Fitting an antibody Fv to a DUF2017 domain

The surface covered by this antibody Fv was a largely helical face of a DUF2017 domain-containing protein from Microbacteriaceae. It mixed acidic side chains with hydrophobic patches and a few arginines.

Target sequence: MRVTRAGGEIVLEFADGESDVLRSLVDQYLEVVGSEVGSDPAHERLFPVAYRDDAPAAEEFTRYTRAGLVDRKAANAAQVSLALDEETVRLSPDAAERWLPLLTDLRLVIADRLGIRADDDEIPDTPAGEVYTWLGHLQESIITLLEES

Starting Fv: VH: DVQLQESGPSLVKPSQTLSLTCSVTGDFFSLLDYSWIRKFPGNRLEYMGYVFLDIPTYYNPSLKSRISITRDTSKNQYYLDLNSVTTEDTATYYCANTARLYWGQGTLVTVSA VL: DIVLTQSPATLSVTPGNSVSLSCRASQSVEINVHWYQQKSHESPRLLIKYGSFSESGIPSRFRGRGRGTRFRLSINSVETEDFGMYFCQQRKKRNRTFGGGTKLEIK

Folding the sequences together gives this model.
Amino acid sequence: MRVTRAGGEIVLEFADGESDVLRSLVDQYLEVVGSEVGSDPAHERLFPVAYRDDAPAAEEFTRYTRAGLVDRKAANAAQVSLALDEETVRLSPDAAERWLPLLTDLRLVIADRLGIRADDDEIPDTPAGEVYTWLGHLQESIITLLEES
Amino acid sequence: DVQLQESGPSLVKPSQTLSLTCSVTGDFFSLLDYSWIRKFPGNRLEYMGYVFLDIPTYYNPSLKSRISITRDTSKNQYYLDLNSVTTEDTATYYCANTARLYWGQGTLVTVSA
Amino acid sequence: DIVLTQSPATLSVTPGNSVSLSCRASQSVEINVHWYQQKSHESPRLLIKYGSFSESGIPSRFRGRGRGTRFRLSINSVETEDFGMYFCQQRKKRNRTFGGGTKLEIK
Repeated sequence: MRVTRAGGEIVLEFADGESDVLRSLVDQYLEVVGSEVGSDPAHERLFPVAYRDDAPAAEEFTRYTRAGLVDRKAANAAQVSLALDEETVRLSPDAAERWLPLLTDLRLVIADRLGIRADDDEIPDTPAGEVYTWLGHLQESIITLLEES
Repeated sequence: DVQLQESGPSLVKPSQTLSLTCSVTGDFFSLLDYSWIRKFPGNRLEYMGYVFLDIPTYYNPSLKSRISITRDTSKNQYYLDLNSVTTEDTATYYCANTARLYWGQGTLVTVSA
Repeated sequence: DIVLTQSPATLSVTPGNSVSLSCRASQSVEINVHWYQQKSHESPRLLIKYGSFSESGIPSRFRGRGRGTRFRLSINSVETEDFGMYFCQQRKKRNRTFGGGTKLEIK
């Protein structure tokens, strides 16, 4: 893939199959985001822990805020998936910044599947490990261009 | 272009294992999710399950004890094994890439004594 | 499981007229419905994704709408090539349930 800046926009040009991989990841991610707590271990990696206390009031507050976050994650993911219908994706800086949390979330889902829990954990030499690394490069490329503005 | 092609027996006896192959052509299929879907007589479609990269397989709970979906990336092939078939398993079987929703042409499998 | 109920089961139409196909989900699937066309002796073809967005290369006479539990596929000025089966599919849950289909046939 190529990530460039053109006319104030960030332009993503995907090589053969790359946009399809990303669309597949978003499709799987939507299922994880919408899953019941405890049904998919990757689900818990996508939501911040508000408090470590097990008090009933803290638990109820967490459930309430989680539902709103689920809706926002799903809406953002759907918008990204629809943008991938184009072979060249053109993003305003604001749109590019909205892509970054999704790319982080996609990496968290794959990291859970691969057993990666810390930054220094070994990345398997497998297709899923290659996709995990590729997502990191895509995210870093977008960050670099956003910082150069 | 992406092409998927199902192959395997068109007739299987009850209690045997139905084994189908999906052959994939294209430069990038080894990175995509692969699904099996079947269409029964009477036009009912059933999503059987999928494999996504090397990530754990999903199987439809109605099939979970009988179904296995596997891959051989060196051959760009994906496999469906359905154990202990009955006449209720007679259907047209499709492999598909669900991300882009490409479908193979389908293969009719009849389960009959 | 999320059940999708498609109606009518069969819809007869004279080419040039417009039709609307219905898909109702047993619980909210938000916008997570895709529509497929399957002509005789062909594989299914994706028409509409996420309730209202056309797949690349789909004629503009096909339009999807809906969210929650009620979805519709409209075909304006039906052409002879449009006859066949139409399926909706929910993609909110991983079992990705299909509706029972609507047969579009010449009147």

Residues are numbered sequentially along each chain. All structures and outcomes here were predicted by computation, and none was tested experimentally. Each mutant was made from, and compared with, the best design up to that point, called the working design.

Heavy-chain R100K + light-chain F53G ranked worse. The arginine, in CDR-H3, had formed a salt bridge with target D20, and the phenylalanine had rested against target L82. Lysine keeps the charge with less reach, and glycine offers no side chain, so either could have mattered. The mutant could not be placed reliably, leaving its contacts unknown.

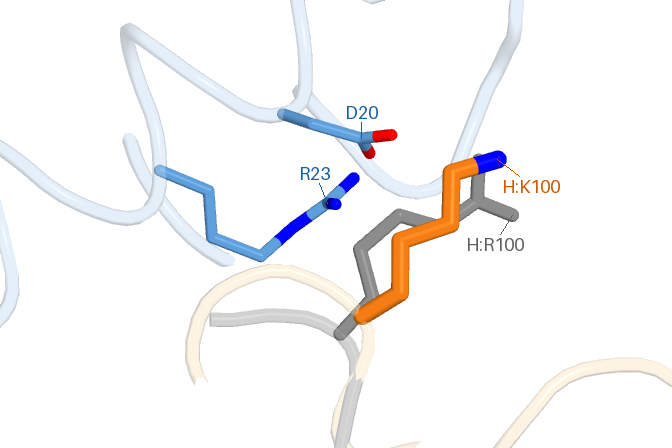
Heavy-chain R100K overlaid on the earlier pose near target D20 and R23, with the old side chain gray, the new one orange and target residues blue. The close-ups each come from a single predicted structure, whose polar contacts are dashed; a bond that most other predictions lack is treated as absent in the text.

Heavy-chain L32K + light-chain R94S was predicted to weaken binding greatly. The CDR-H1 leucine had lain against target D20 and V21, and the CDR-L3 arginine against target E31. A charge beside valine may have been costly, as may the shorter serine, but the pose was too uncertain to tell.

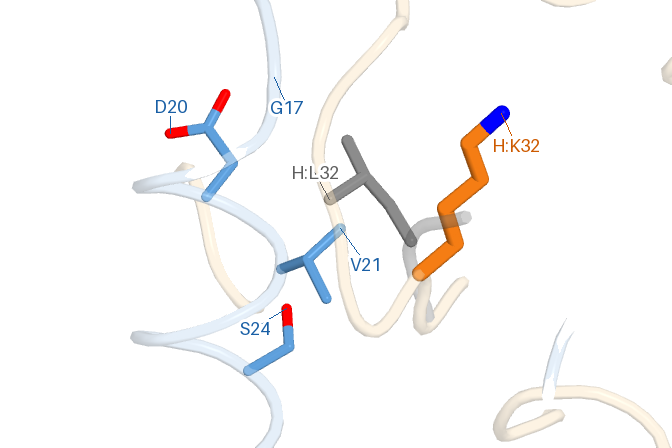
Heavy-chain L32K overlaid on the earlier pose near target D20, V21 and S24.

Heavy-chain A99S + light-chain K92L ranked far better and became the working design. Alanine had simply touched target S24, whereas serine hydrogen-bonded to it and also met target R23 and D27. In CDR-L3, lysine had only grazed target E31, while leucine settled against target L30 and G34. A small hydroxyl at a polar site and a nonpolar side chain at a hydrophobic one both plausibly helped, though their shares could not be separated.

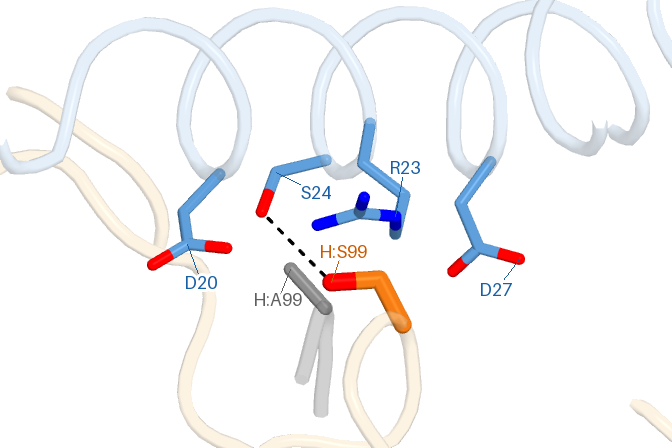
Heavy-chain A99S with target R23, S24 and D27.

Light-chain E30T + R91G was disfavored by the calculation. Threonine removed a negative charge beside target D71 and added contact with target A74. Glycine, however, gave up the arginine's salt bridge to target D27, and heavy-chain R100 lost its bridge to target D20. The broken charge pairs were the likelier cost.

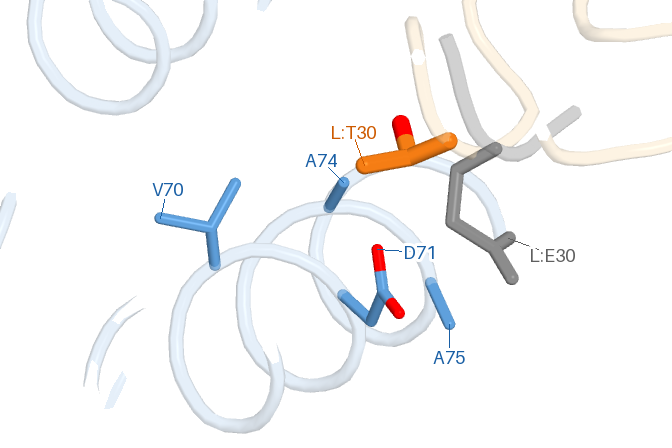
Light-chain E30T with target D71 and A74.

Heavy-chain L31F + light-chain F53S + E55A ranked much lower. The new phenylalanine kept the leucine's contact with target V21 but not with P127, and heavy-chain L53 lost target V131. Serine still touched target L82, with less nonpolar surface to offer, while light-chain position 55 had no lasting contact in either form. Packing appeared poorer, but no single change could be blamed.

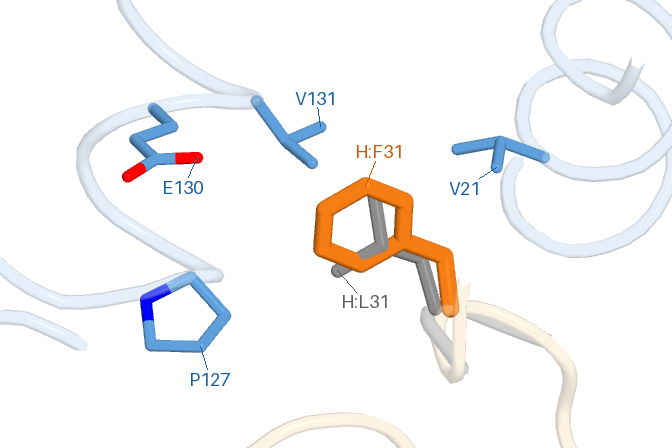
Heavy-chain L31F with target V21, P127 and V131.

Heavy-chain Y50F + F52Y was expected to hurt considerably. In effect, a hydroxyl moved between CDR-H2 rings. Position 50 shifted from target Q28 to E31, and position 52 kept target S24 and Q28 but lost L25. Heavy-chain L31 and L32 also lost contacts. The hydroxyl may have suited the polar surroundings of the first ring better than the leucine beside the second.

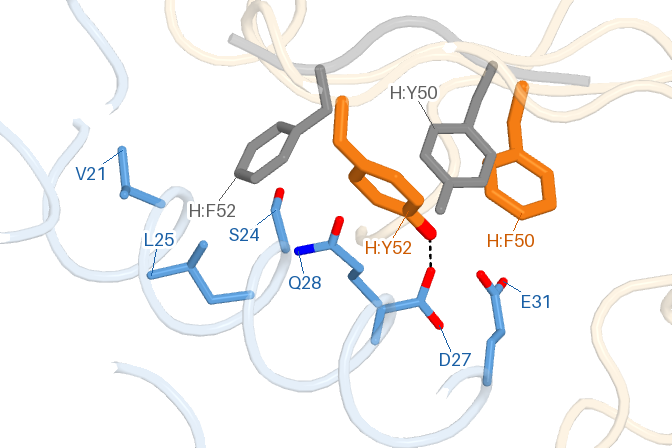
Heavy-chain Y50F + F52Y with target S24, L25, Q28 and E31.

Light-chain E30S + K93S left the ranking about level and was not kept. In CDR-L1, serine replaced a like-charge approach to target D71 with a hydrogen bond. At position 93, serine only brushed target G34, where lysine had packed. The gain and loss may have cancelled, or both may have been small.

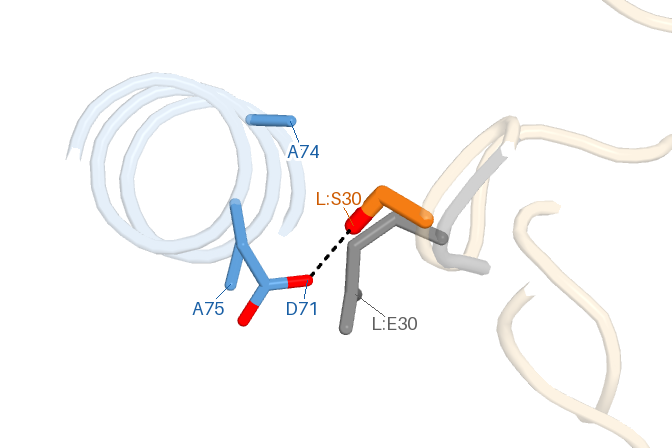
Light-chain E30S with target D71 and A74.

Heavy-chain Y50N + light-chain K49L + K93R was predicted to weaken binding. Asparagine did not hold the tyrosine's contact with target Q28. Leucine at framework position 49 forfeited the salt bridge to target D85 and scarcely reached target L82. The new arginine hydrogen-bonded to the backbone of target G34, apparently too little to offset these losses.

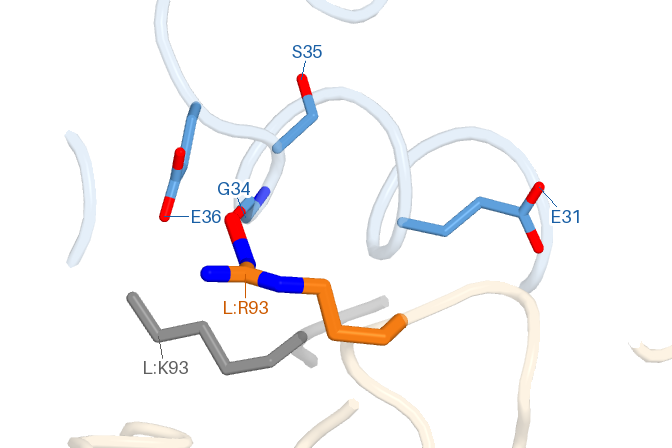
Light-chain K93R with target G34, S35 and E36.

Heavy-chain Y58R + light-chain K49R + R96N ranked lower. The tyrosine had hardly touched target E31, and its replacement put positive charge near target R113. Arginine at position 49 preserved the bridge to target D85, but lost target L82 and approached target R23. Asparagine traded salt bridges with target D27 and E31 for a hydrogen bond to E31. A poorer match of charges probably accounted for the decline.

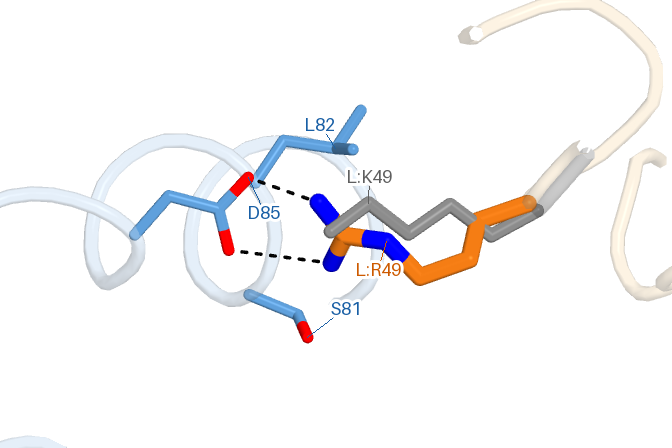
Light-chain K49R with target L82 and D85.

Heavy-chain L31F + P56F + T57I was predicted to strengthen binding and became the working design. This time F31 retained target V21 and P127 and added E130 and V131, so its fit seemed to depend on the accompanying changes. Proline 56 had made no steady contact, but phenylalanine there lay against target Q28, V109, I110 and R113. Neighboring heavy-chain I55 gained a backbone hydrogen bond to target R113, while position 57 still made no persistent contact. Wider coverage of hydrophobic surface was the likely benefit, although no change was tested alone.

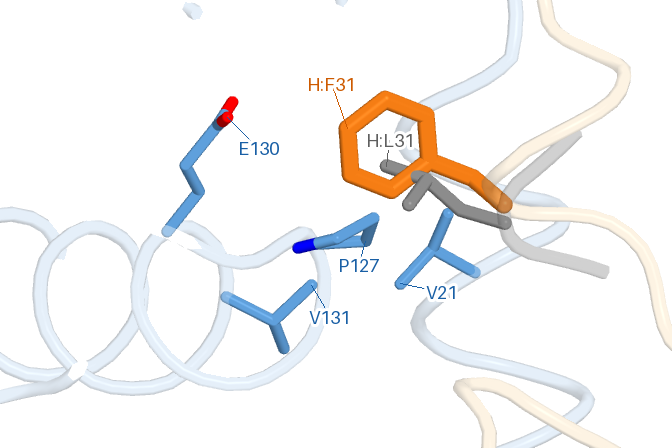
Heavy-chain L31F with target V21, P127, E130 and V131.

Heavy-chain D33E + T98L + light-chain E30T made little difference to the ranking and was set aside. Aspartate had been marginally in touch with target S24, and the longer glutamate hydrogen-bonded to target Q28. Leucine lost the faint contact of T98 with target D27, while the light-chain threonine again met target D71 and A74. Lost packing of heavy-chain Y50 on target E31 and light-chain L92 on target L30 may have balanced the gains.

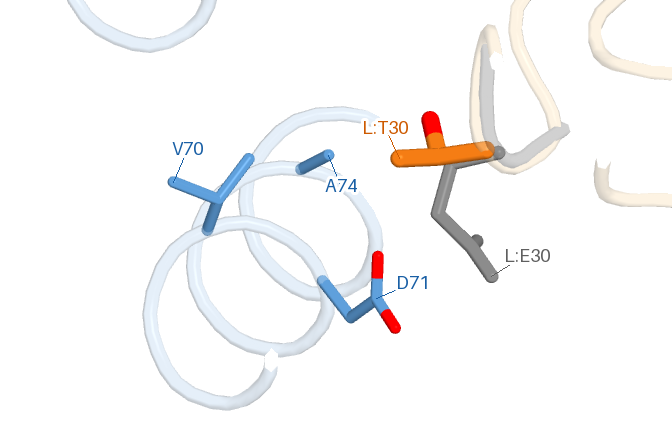
Light-chain E30T with target D71 and A74.

Light-chain I31Y + Y50W + R94N was expected to hurt. Isoleucine had touched target A78, but tyrosine found no stable partner there. The CDR-L2 tyrosine had covered target A78, S81 and L82 and hydrogen-bonded to S81, whereas tryptophan met target R23 instead. Asparagine maintained the arginine's contact with target E31. The larger rings probably fitted poorly against this helix.

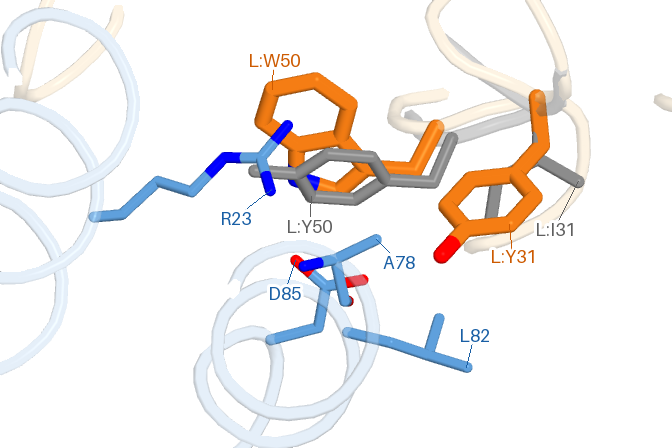
Light-chain I31Y + Y50W near target R23, A78 and L82, with the old binder overlaid on the new pose.

Heavy-chain I55V + light-chain K93R was neither favored nor disfavored, and the working design stood. Valine kept target R113 and A128 but lost target I110 and the backbone hydrogen bond, while heavy-chain F56 picked up target L25. Arginine reproduced the lysine's packing and backbone hydrogen bond at target G34. Both conservative changes seemed tolerated.

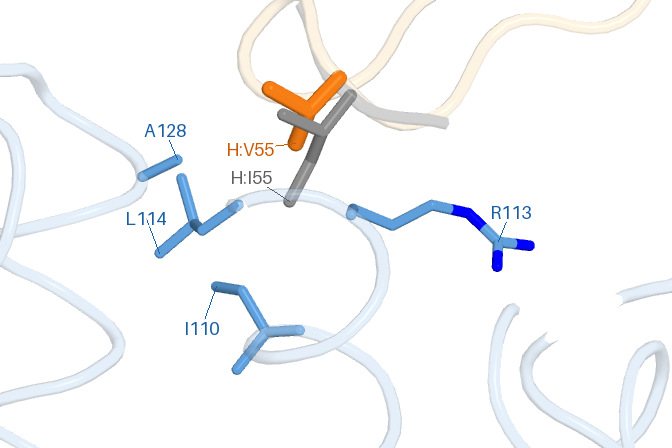
Heavy-chain I55V with target I110, R113 and A128.

Heavy-chain D33E + light-chain Y50H + L92N ranked worse. Glutamate here only skimmed target S24 and Q28. Histidine gave up the tyrosine's hold on target A78, S81 and L82 for a slight touch on D85, and asparagine lost the leucine's packing on target L30 and G34. Since D33E had also appeared in a neutral mutant, the light-chain losses were the more likely cause.

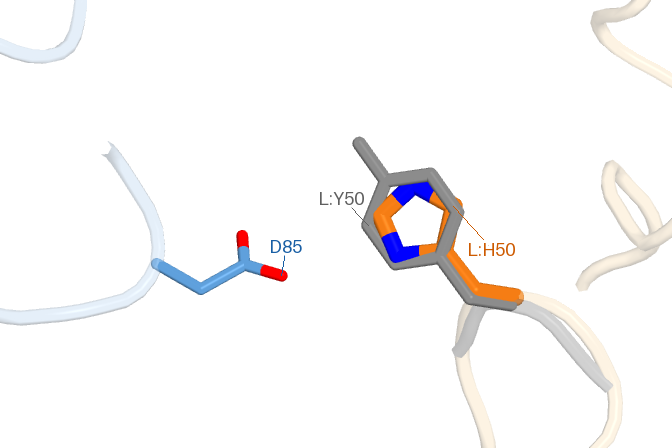
Light-chain Y50H near target D85, with the old binder overlaid on the new pose.

The best design overall carried heavy-chain L31F + P56F + T57I + A99S and light-chain K92L. It ranked far better than the start, and its interface was predicted with confidence.

Final Fv: VH: DVQLQESGPSLVKPSQTLSLTCSVTGDFFSFLDYSWIRKFPGNRLEYMGYVFLDIFIYYNPSLKSRISITRDTSKNQYYLDLNSVTTEDTATYYCANTSRLYWGQGTLVTVSA VL: DIVLTQSPATLSVTPGNSVSLSCRASQSVEINVHWYQQKSHESPRLLIKYGSFSESGIPSRFRGRGRGTRFRLSINSVETEDFGMYFCQQRLKRNRTFGGGTKLEIK

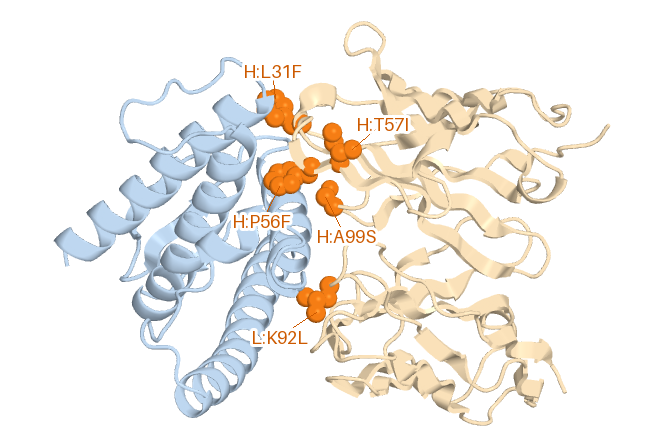
The final complex, with the target pale blue, the binder pale orange and side chains that differ from the start shown as orange spheres.

Because changes always came in groups, the preferences at individual positions remained inferences. The predictions favored broad nonpolar coverage: heavy-chain F31 over target V21, P127 and V131, F52 on target L25, F56 on target V109 and I110, and aliphatic side chains at heavy-chain 53 and 55 near target A128. Light-chain L92 similarly covered target L30, and light-chain F53 covered target L82. Hydroxyls suited the polar sites, with heavy-chain S99 beside target S24, heavy-chain Y50 at target Q28 and E31, and light-chain Y50 at target S81.

The predictions also favored meeting the target's acids with positive charge: heavy-chain R100 at D20, and light-chain R91 at D27, R96 at E31 and K49 at D85. Light-chain positions 30 and 93 tolerated some variation. They disfavored mutants that removed those salt bridges, replaced either chain's Y50, put polar side chains on the hydrophobic patches, or brought new positive charge near target R23 and R113.